# Editing a minibinder against an Acidobacteriota nuclease

An arginine on a helix marks this site on the target, a nuclease from an Acidobacteriota bacterium. Nearby, strands present a largely nonpolar surface of isoleucine, alanine and tyrosine. All structures and outcomes here came from computational prediction, and real binding may differ.

Target sequence: MKVQFAALGTAVLLLLGATTSTLAHHSFTVEFDPDKCMDLTGTLTGIEWENPHAWLRMDVKDASGKVQPWRLEMITPNAMRRNGTTREHFENTIGKVMHARGCAARAGAFAIDGTNRGAAEYIKLADGAIRIVGQVVERNLTPEKLSFWGN

Starting 91-residue binder: MSVYDEAIELIENAKNMEELLKAAKKAIKLLEKDDELDDEEKSDSYKFLKKQFKKFVKSFKEGAKEEPFDDEDFDFSVNTFLFNIRLLKNQ

Predicted structure:
Amino acid sequence: MKVQFAALGTAVLLLLGATTSTLAHHSFTVEFDPDKCMDLTGTLTGIEWENPHAWLRMDVKDASGKVQPWRLEMITPNAMRRNGTTREHFENTIGKVMHARGCAARAGAFAIDGTNRGAAEYIKLADGAIRIVGQVVERNLTPEKLSFWGN
Amino acid sequence: MSVYDEAIELIENAKNMEELLKAAKKAIKLLEKDDELDDEEKSDSYKFLKKQFKKFVKSFKEGAKEEPFDDEDFDFSVNTFLFNIRLLKNQ
């Protein structure tokens, strides 16, 4: 019985290994908390246009007026380009106000330098376009959300 | 059922990239038909989002011709279509 479970566990792990690239792209809930999603408004400070994930960096002023640095994971550059979002859109927004809907990393996943880590769902860059950049957990848009983002 | 609900259903029923391309073409035609029935009072926000959606559809069609999409690109593209249609619906 123990050997049979080990063999089944190995087969399941091999199947999970065969799907790990898929699970890695959909591993959102492992690394990020869909119950801690928020709207962020701040200044885009940088872009990491890389595989397997792009990242954006933005400075967000909190309620006390302190600047809080954020690093938000996005999908692959190829997926974004195929869906009309290019590196240039981010480069043209550096130093400008942007908006992001994103979900915070689970506890213990913060960057070493104290940067807040999250995953972006959708963003609004300086061109005013709302762009999907990751897994979207938001299912309903409200007039309030659209007004907040200037749509 | 609104034209937005019809477009959403077309996208949700697509099972692969080829069906998604066909669904996207039908969805944009439905939304264009709605524009022909609209008066000049449609908001600037709606007009902007509609133009953004048309640009997205063009980029998607061009990308699909260049390389095969994997399952993750398919799911991402489906979600991108649904999000954009829902943005328009909520204007």

At the start, target Arg82 formed salt bridges with binder Glu67 and Asp73 and rested against binder Phe69. The binder's fourth helix laid Phe76, Phe83 and Leu87 along the nonpolar surface, while Phe48 and Gln52 on its third helix met the strand around target Ala129. Each mutant was made from, and compared with, the best design so far, called the template.

## Q52I+F76I

Q52I+F76I was predicted to diminish binding sharply. Binder Gln52 had hydrogen-bonded to the backbone of target Ile130, and binder Phe76 had nestled among target Ile75, Ala79, Asn83 and Ile132 to Gly134. The mutant could not be placed reliably. Isoleucine offers neither a side-chain hydrogen bond nor a ring's reach, so either edit may have been responsible.

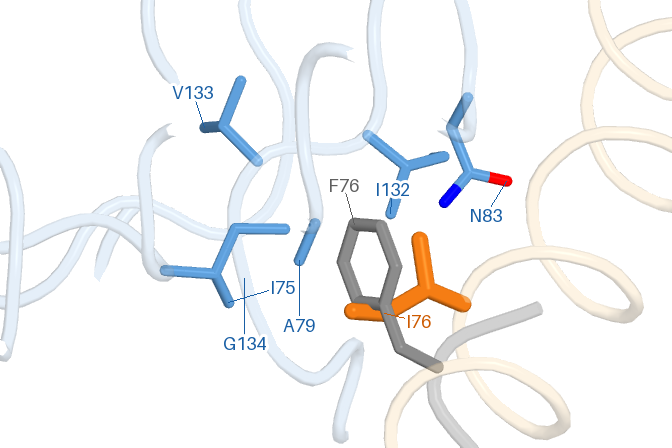
F76I near target Ile75, Ala79 and Ile132, with the old side chain gray, the new one orange and target residues blue. Dashes in these pictures mark polar contacts in a single prediction; the description keeps to bonds found in a majority of the models.

## F56T+S59A

With F56T+S59A, the modelled interface improved, and this mutant became the template. In the binder's third helix, Phe56 had leaned on target Asn83, which Thr56 only grazed. Ala59, like the serine before it, brushed target Arg82 to Gly84, and now Arg81 too. Binder Glu66 gained a salt bridge to target Arg81, while Gln52 lost its hydrogen bond. Smaller side chains may have let the two helices settle together, though neither edit was tested alone.

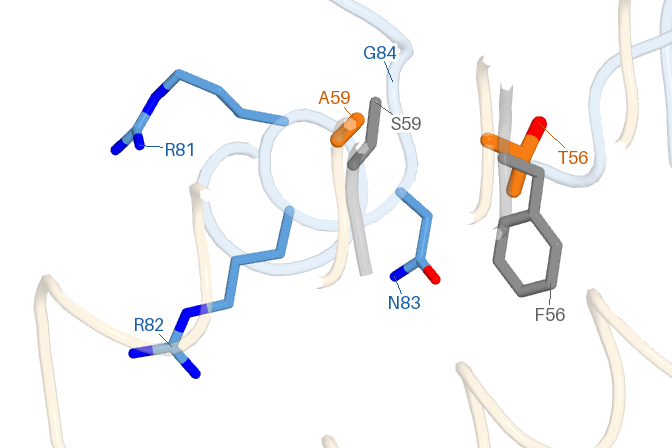
F56T and S59A beside target Arg81, Arg82, Asn83 and Gly84.

## S45N+T80L

The modelled interface deteriorated greatly with S45N+T80L. Ser45, in the binder's third helix, had lightly touched target Gly150 and Asn151, whereas Asn45 found no lasting partner. Leu80, in the fourth helix, pressed against target Asn83 and Ile132 more fully than threonine had. However, the binder shifted, and its Phe48 and Gln52 lost their hold around target Ala129, which probably outweighed the local gain.

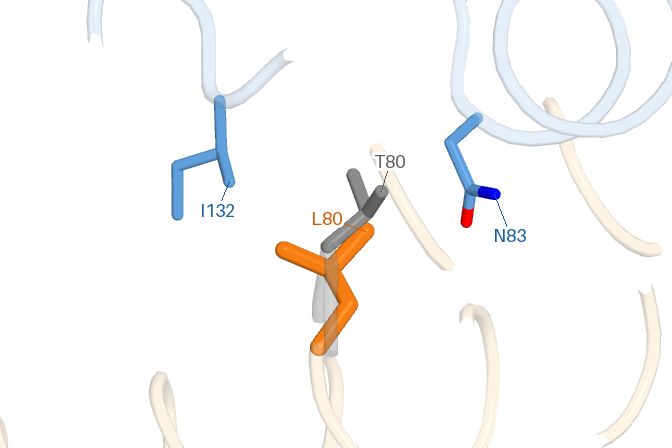
T80L with target Asn83 and Ile132.

## S45V

S45V alone was predicted to diminish binding severely. The binder lost serine's light contact with target Gly150 and Asn151, and again moved. A small polar side chain may fit here in a way that branched, nonpolar valine cannot.

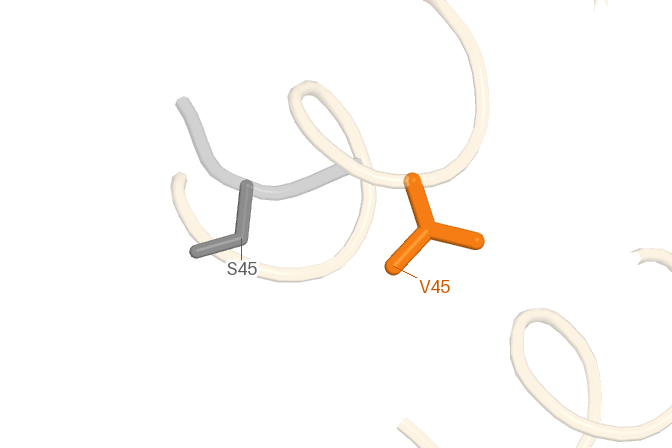
S45V, with the old binder overlaid on the new pose and no target residue near enough to draw.

## F83S

F83S made the modelled interface deteriorate steeply. The binder's fourth-helix ring had lain against target Tyr122, Ile130, Ile132 and Leu146, and with serine no dependable binding arrangement emerged. A short hydroxyl side chain presumably left this hydrophobic patch uncovered.

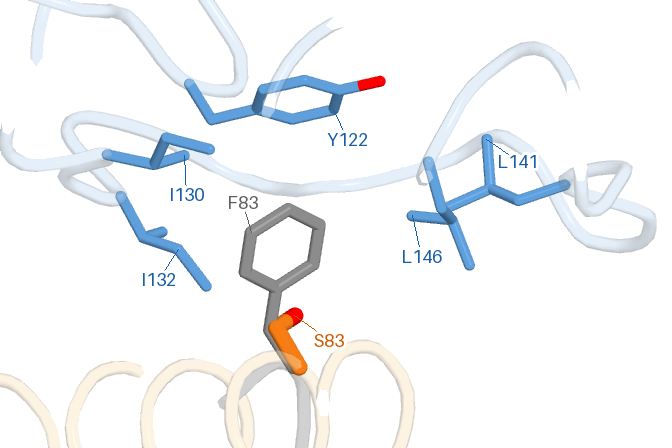
F83S overlaid on the earlier pose, among target Tyr122, Ile130, Ile132, Leu141 and Leu146.

## F76M+F83L

F76M+F83L left predicted binding about the same, and the template was kept. Binder Met76 retained target Ile75, Ile132 and Gly134, while Leu83 retained target Ile130 and Ile132. New hydrogen bonds joined binder Ser45 to target Asn151 and binder Asn90 to target Ser147, perhaps offsetting the reduced packing. Set beside F83S, this suggested that position 83 needed hydrophobic bulk more than aromaticity.

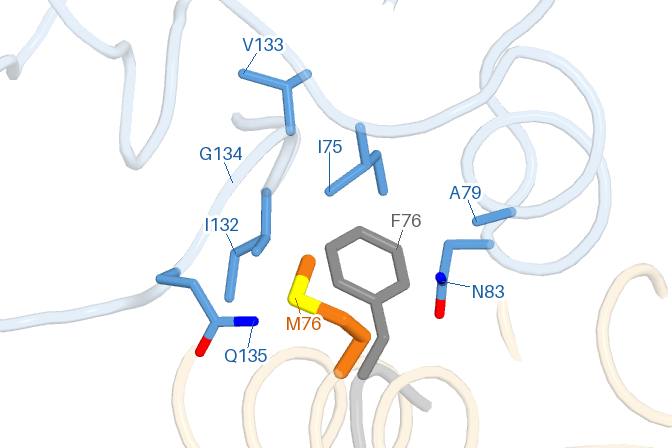
F76M among target Ile75, Ala79, Asn83, Ile132 and Gly134.

## Q91L

Q91L was predicted to diminish binding greatly. Gln91, the binder's last residue, had only skimmed target Gly150 and Asn151, yet the mutant's placement became uncertain. Such faint contacts did not explain so large a loss.

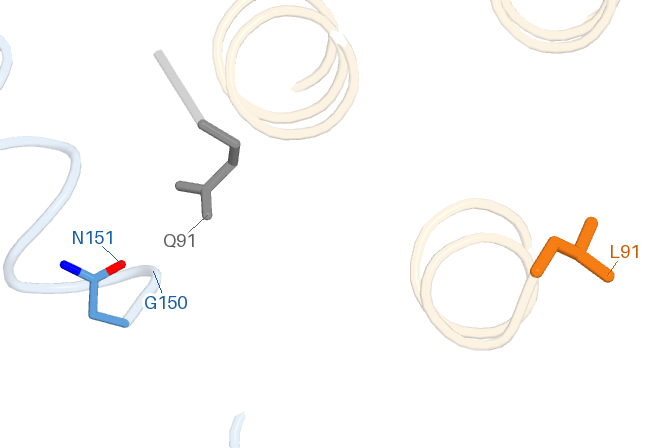
Q91L overlaid on the earlier pose, beside target Gly150 and Asn151.

## D75N+F76L

The modelled interface held roughly steady with D75N+F76L, which was not carried forward. Binder position 75, in the fourth helix, had no consistent target partner before or after. Leu76 kept only target Ile75 from the ring's former neighbours. New contacts may have compensated: binder Leu49 met target Gly150, binder Thr80 met target Ile132, and binder Asn90 hydrogen-bonded to target Ser147.

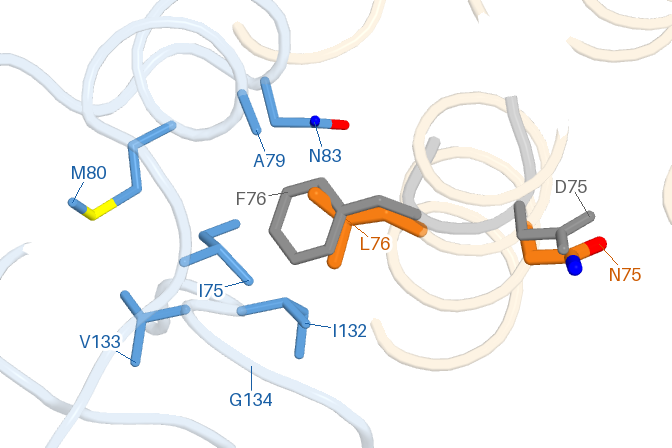
D75N and F76L near target Ile75, Ala79, Asn83 and Ile132.

## E67F+N79F

For E67F+N79F, predicted binding diminished drastically. Glu67, in a binder loop, had formed a salt bridge and a backbone hydrogen bond with target Arg82, plus a hydrogen bond to target Asn78. Asn79, in the binder's fourth helix, had just reached target Ile132. No trustworthy pose remained. Losing the charge that paired with Arg82 was a plausible cause, as was crowding at position 79.

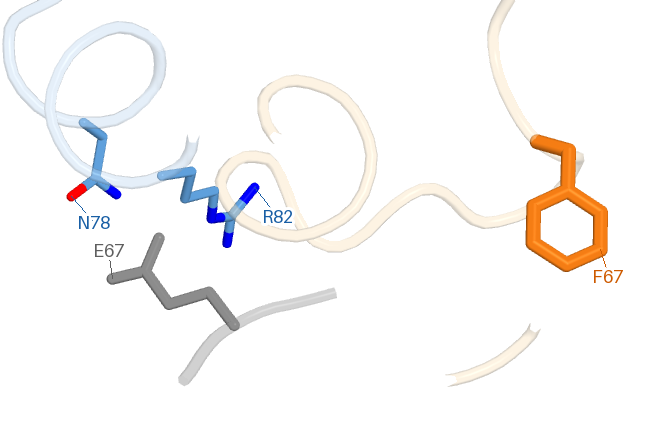
E67F overlaid on the earlier pose, with target Asn78 and Arg82.

## F76L+N79W

F76L+N79W caused a large deterioration of the modelled interface. Binder Phe76 and, faintly, Asn79 had both met target Ile132, but the mutant could not be positioned with confidence. Because F76L had been tolerated alongside D75N, the bulky tryptophan was the likelier cause.

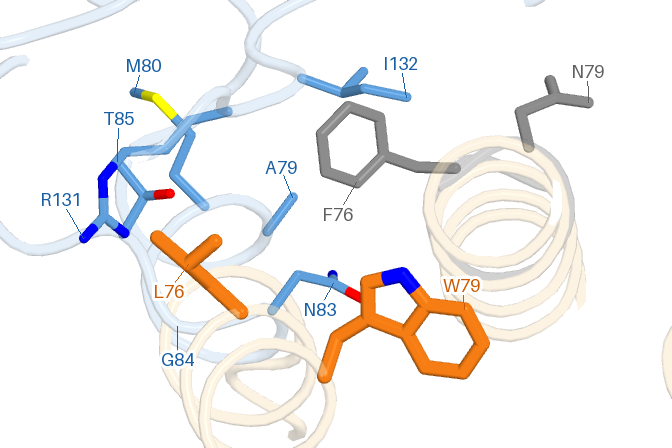
F76L and N79W overlaid on the earlier pose, near target Ala79, Asn83 and Ile132.

## A59T+N79E

A59T+N79E was predicted to diminish binding strongly. Binder Thr59 sat against target Arg82, where alanine had made only glancing contact, and binder Glu79 grazed target Ile132 and Val136. Extra bulk beside the arginine, or a charge beside nonpolar side chains, could each have been costly.

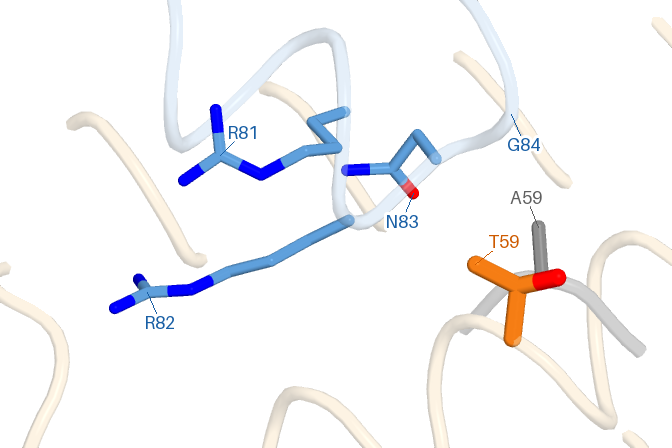
A59T beside target Arg81, Arg82, Asn83 and Gly84.

## E72D

The modelled interface deteriorated with E72D. Neither acid at this position in the binder's fourth helix engaged the target steadily, and binder Pro68 even gained a backbone hydrogen bond to target Arg82. The contacts left the result unexplained, though aspartate generally favors helices less than glutamate does.

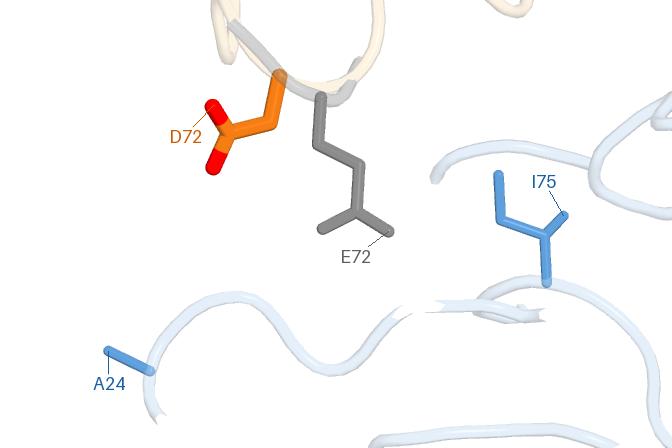
E72D with target Ala24 and Ile75.

## N90A

N90A was predicted to boost binding, and it joined F56T+S59A in the template. At the end of the binder's fourth helix, Asn90 had rested on target Leu146, whereas Ala90 met target Pro143. A small, helix-favoring methyl group may have suited these nonpolar neighbours better than an amide.

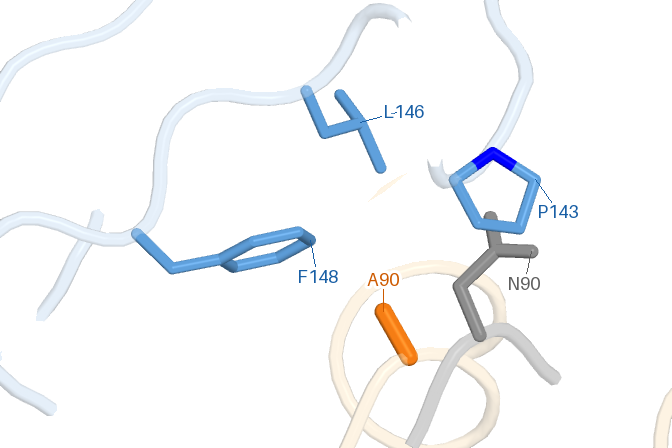
N90A near target Pro143, Leu146 and Phe148.

## S45V+Y46K

With S45V+Y46K, the modelled interface deteriorated heavily. Binder position 45 lost its slight contact with target Asn151, and neighbouring position 46 had no stable target contact in either form. The binder shifted, bringing its Phe83 and Arg86 onto target Pro143 but pulling its Phe48 and Gln52 off the strand around target Ala129. Given the earlier single mutant, S45V may have been enough to cause this.

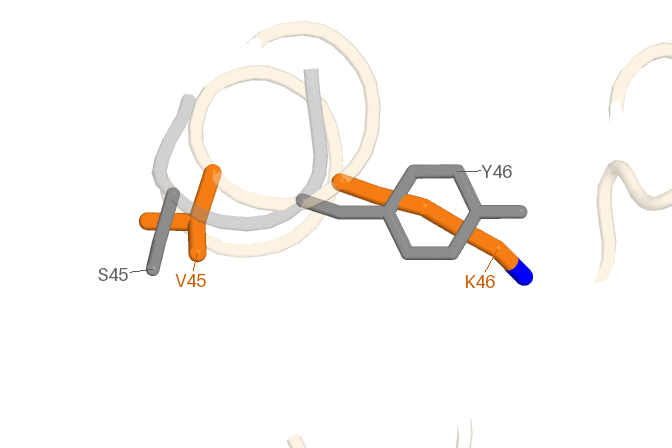
S45V and Y46K, with the old binder overlaid on the new pose and no target residue near enough to draw.

## D34Y+Q91L

D34Y+Q91L was predicted to boost binding, and both edits were kept. Position 34, in the binder's second helix, had no regular target contact before or after. Leu91 settled against target Leu146 and Asn151, where glutamine had only brushed Asn151. Binder Ala90 gained target Leu141, although binder Arg86 came close to the similarly charged target Arg139.

Q91L alone had greatly diminished predicted binding on the earlier template, so its effect appeared to depend on context. The adjacent Ala90 may have helped the leucine seat itself, but a contribution from Tyr34 could not be excluded.

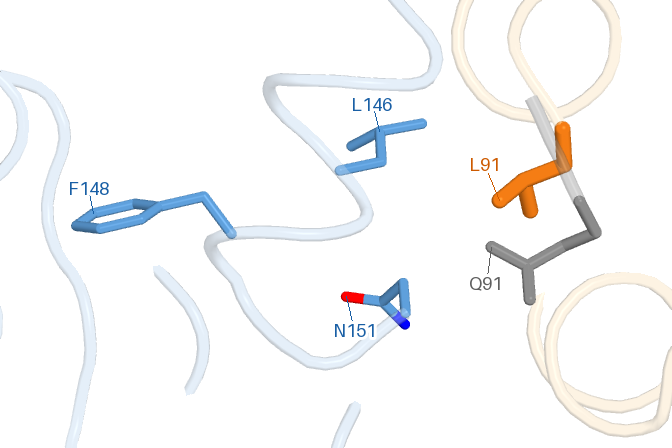
Q91L with target Leu146, Phe148 and Asn151.

## D34Y+F56T+S59A+N90A+Q91L

The best design overall carried these edits. Its interface was confidently modelled and greatly improved over the start.

Final sequence: MSVYDEAIELIENAKNMEELLKAAKKAIKLLEKYDELDDEEKSDSYKFLKKQFKKTVKAFKEGAKEEPFDDEDFDFSVNTFLFNIRLLKAL

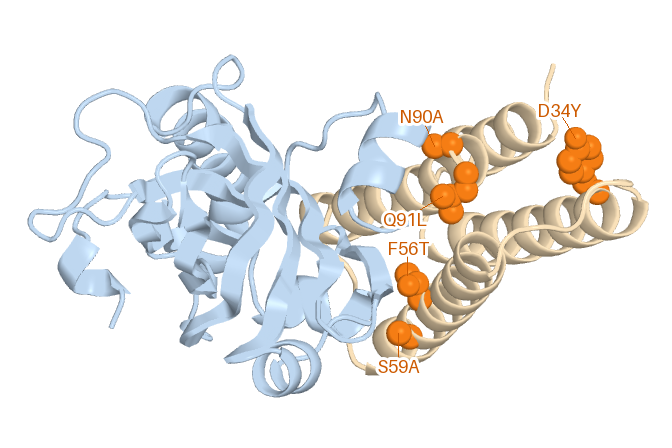
The final complex, with the target pale blue, the binder pale orange and side chains that differ from the start as orange spheres.

## What this target wants from a binder

The predictions favored a hydrophobic fourth-helix face, with binder positions 76, 83 and 87 covering target Ile75, Tyr122, Ile130, Ile132 and Leu141. Phenylalanine served at 76 and 83, while methionine or leucine at 76 and leucine at 83 were tolerated in some pairs. Binder Ala90, followed by Leu91 in company with Tyr34, extended that face.

Around target Arg81 and Arg82, the favored designs kept acidic binder residues at 66, 67 and 73, with small side chains at 56 and 59. They also kept binder Ser45, along with Phe48 and Gln52 against target Ala129.

The predictions disfavored valine at binder position 45, serine at 83 and aspartate at 72. Asparagine at 45, removal of Glu67, and aromatic or acidic residues at 79 also looked worth avoiding, though that evidence came only from paired edits.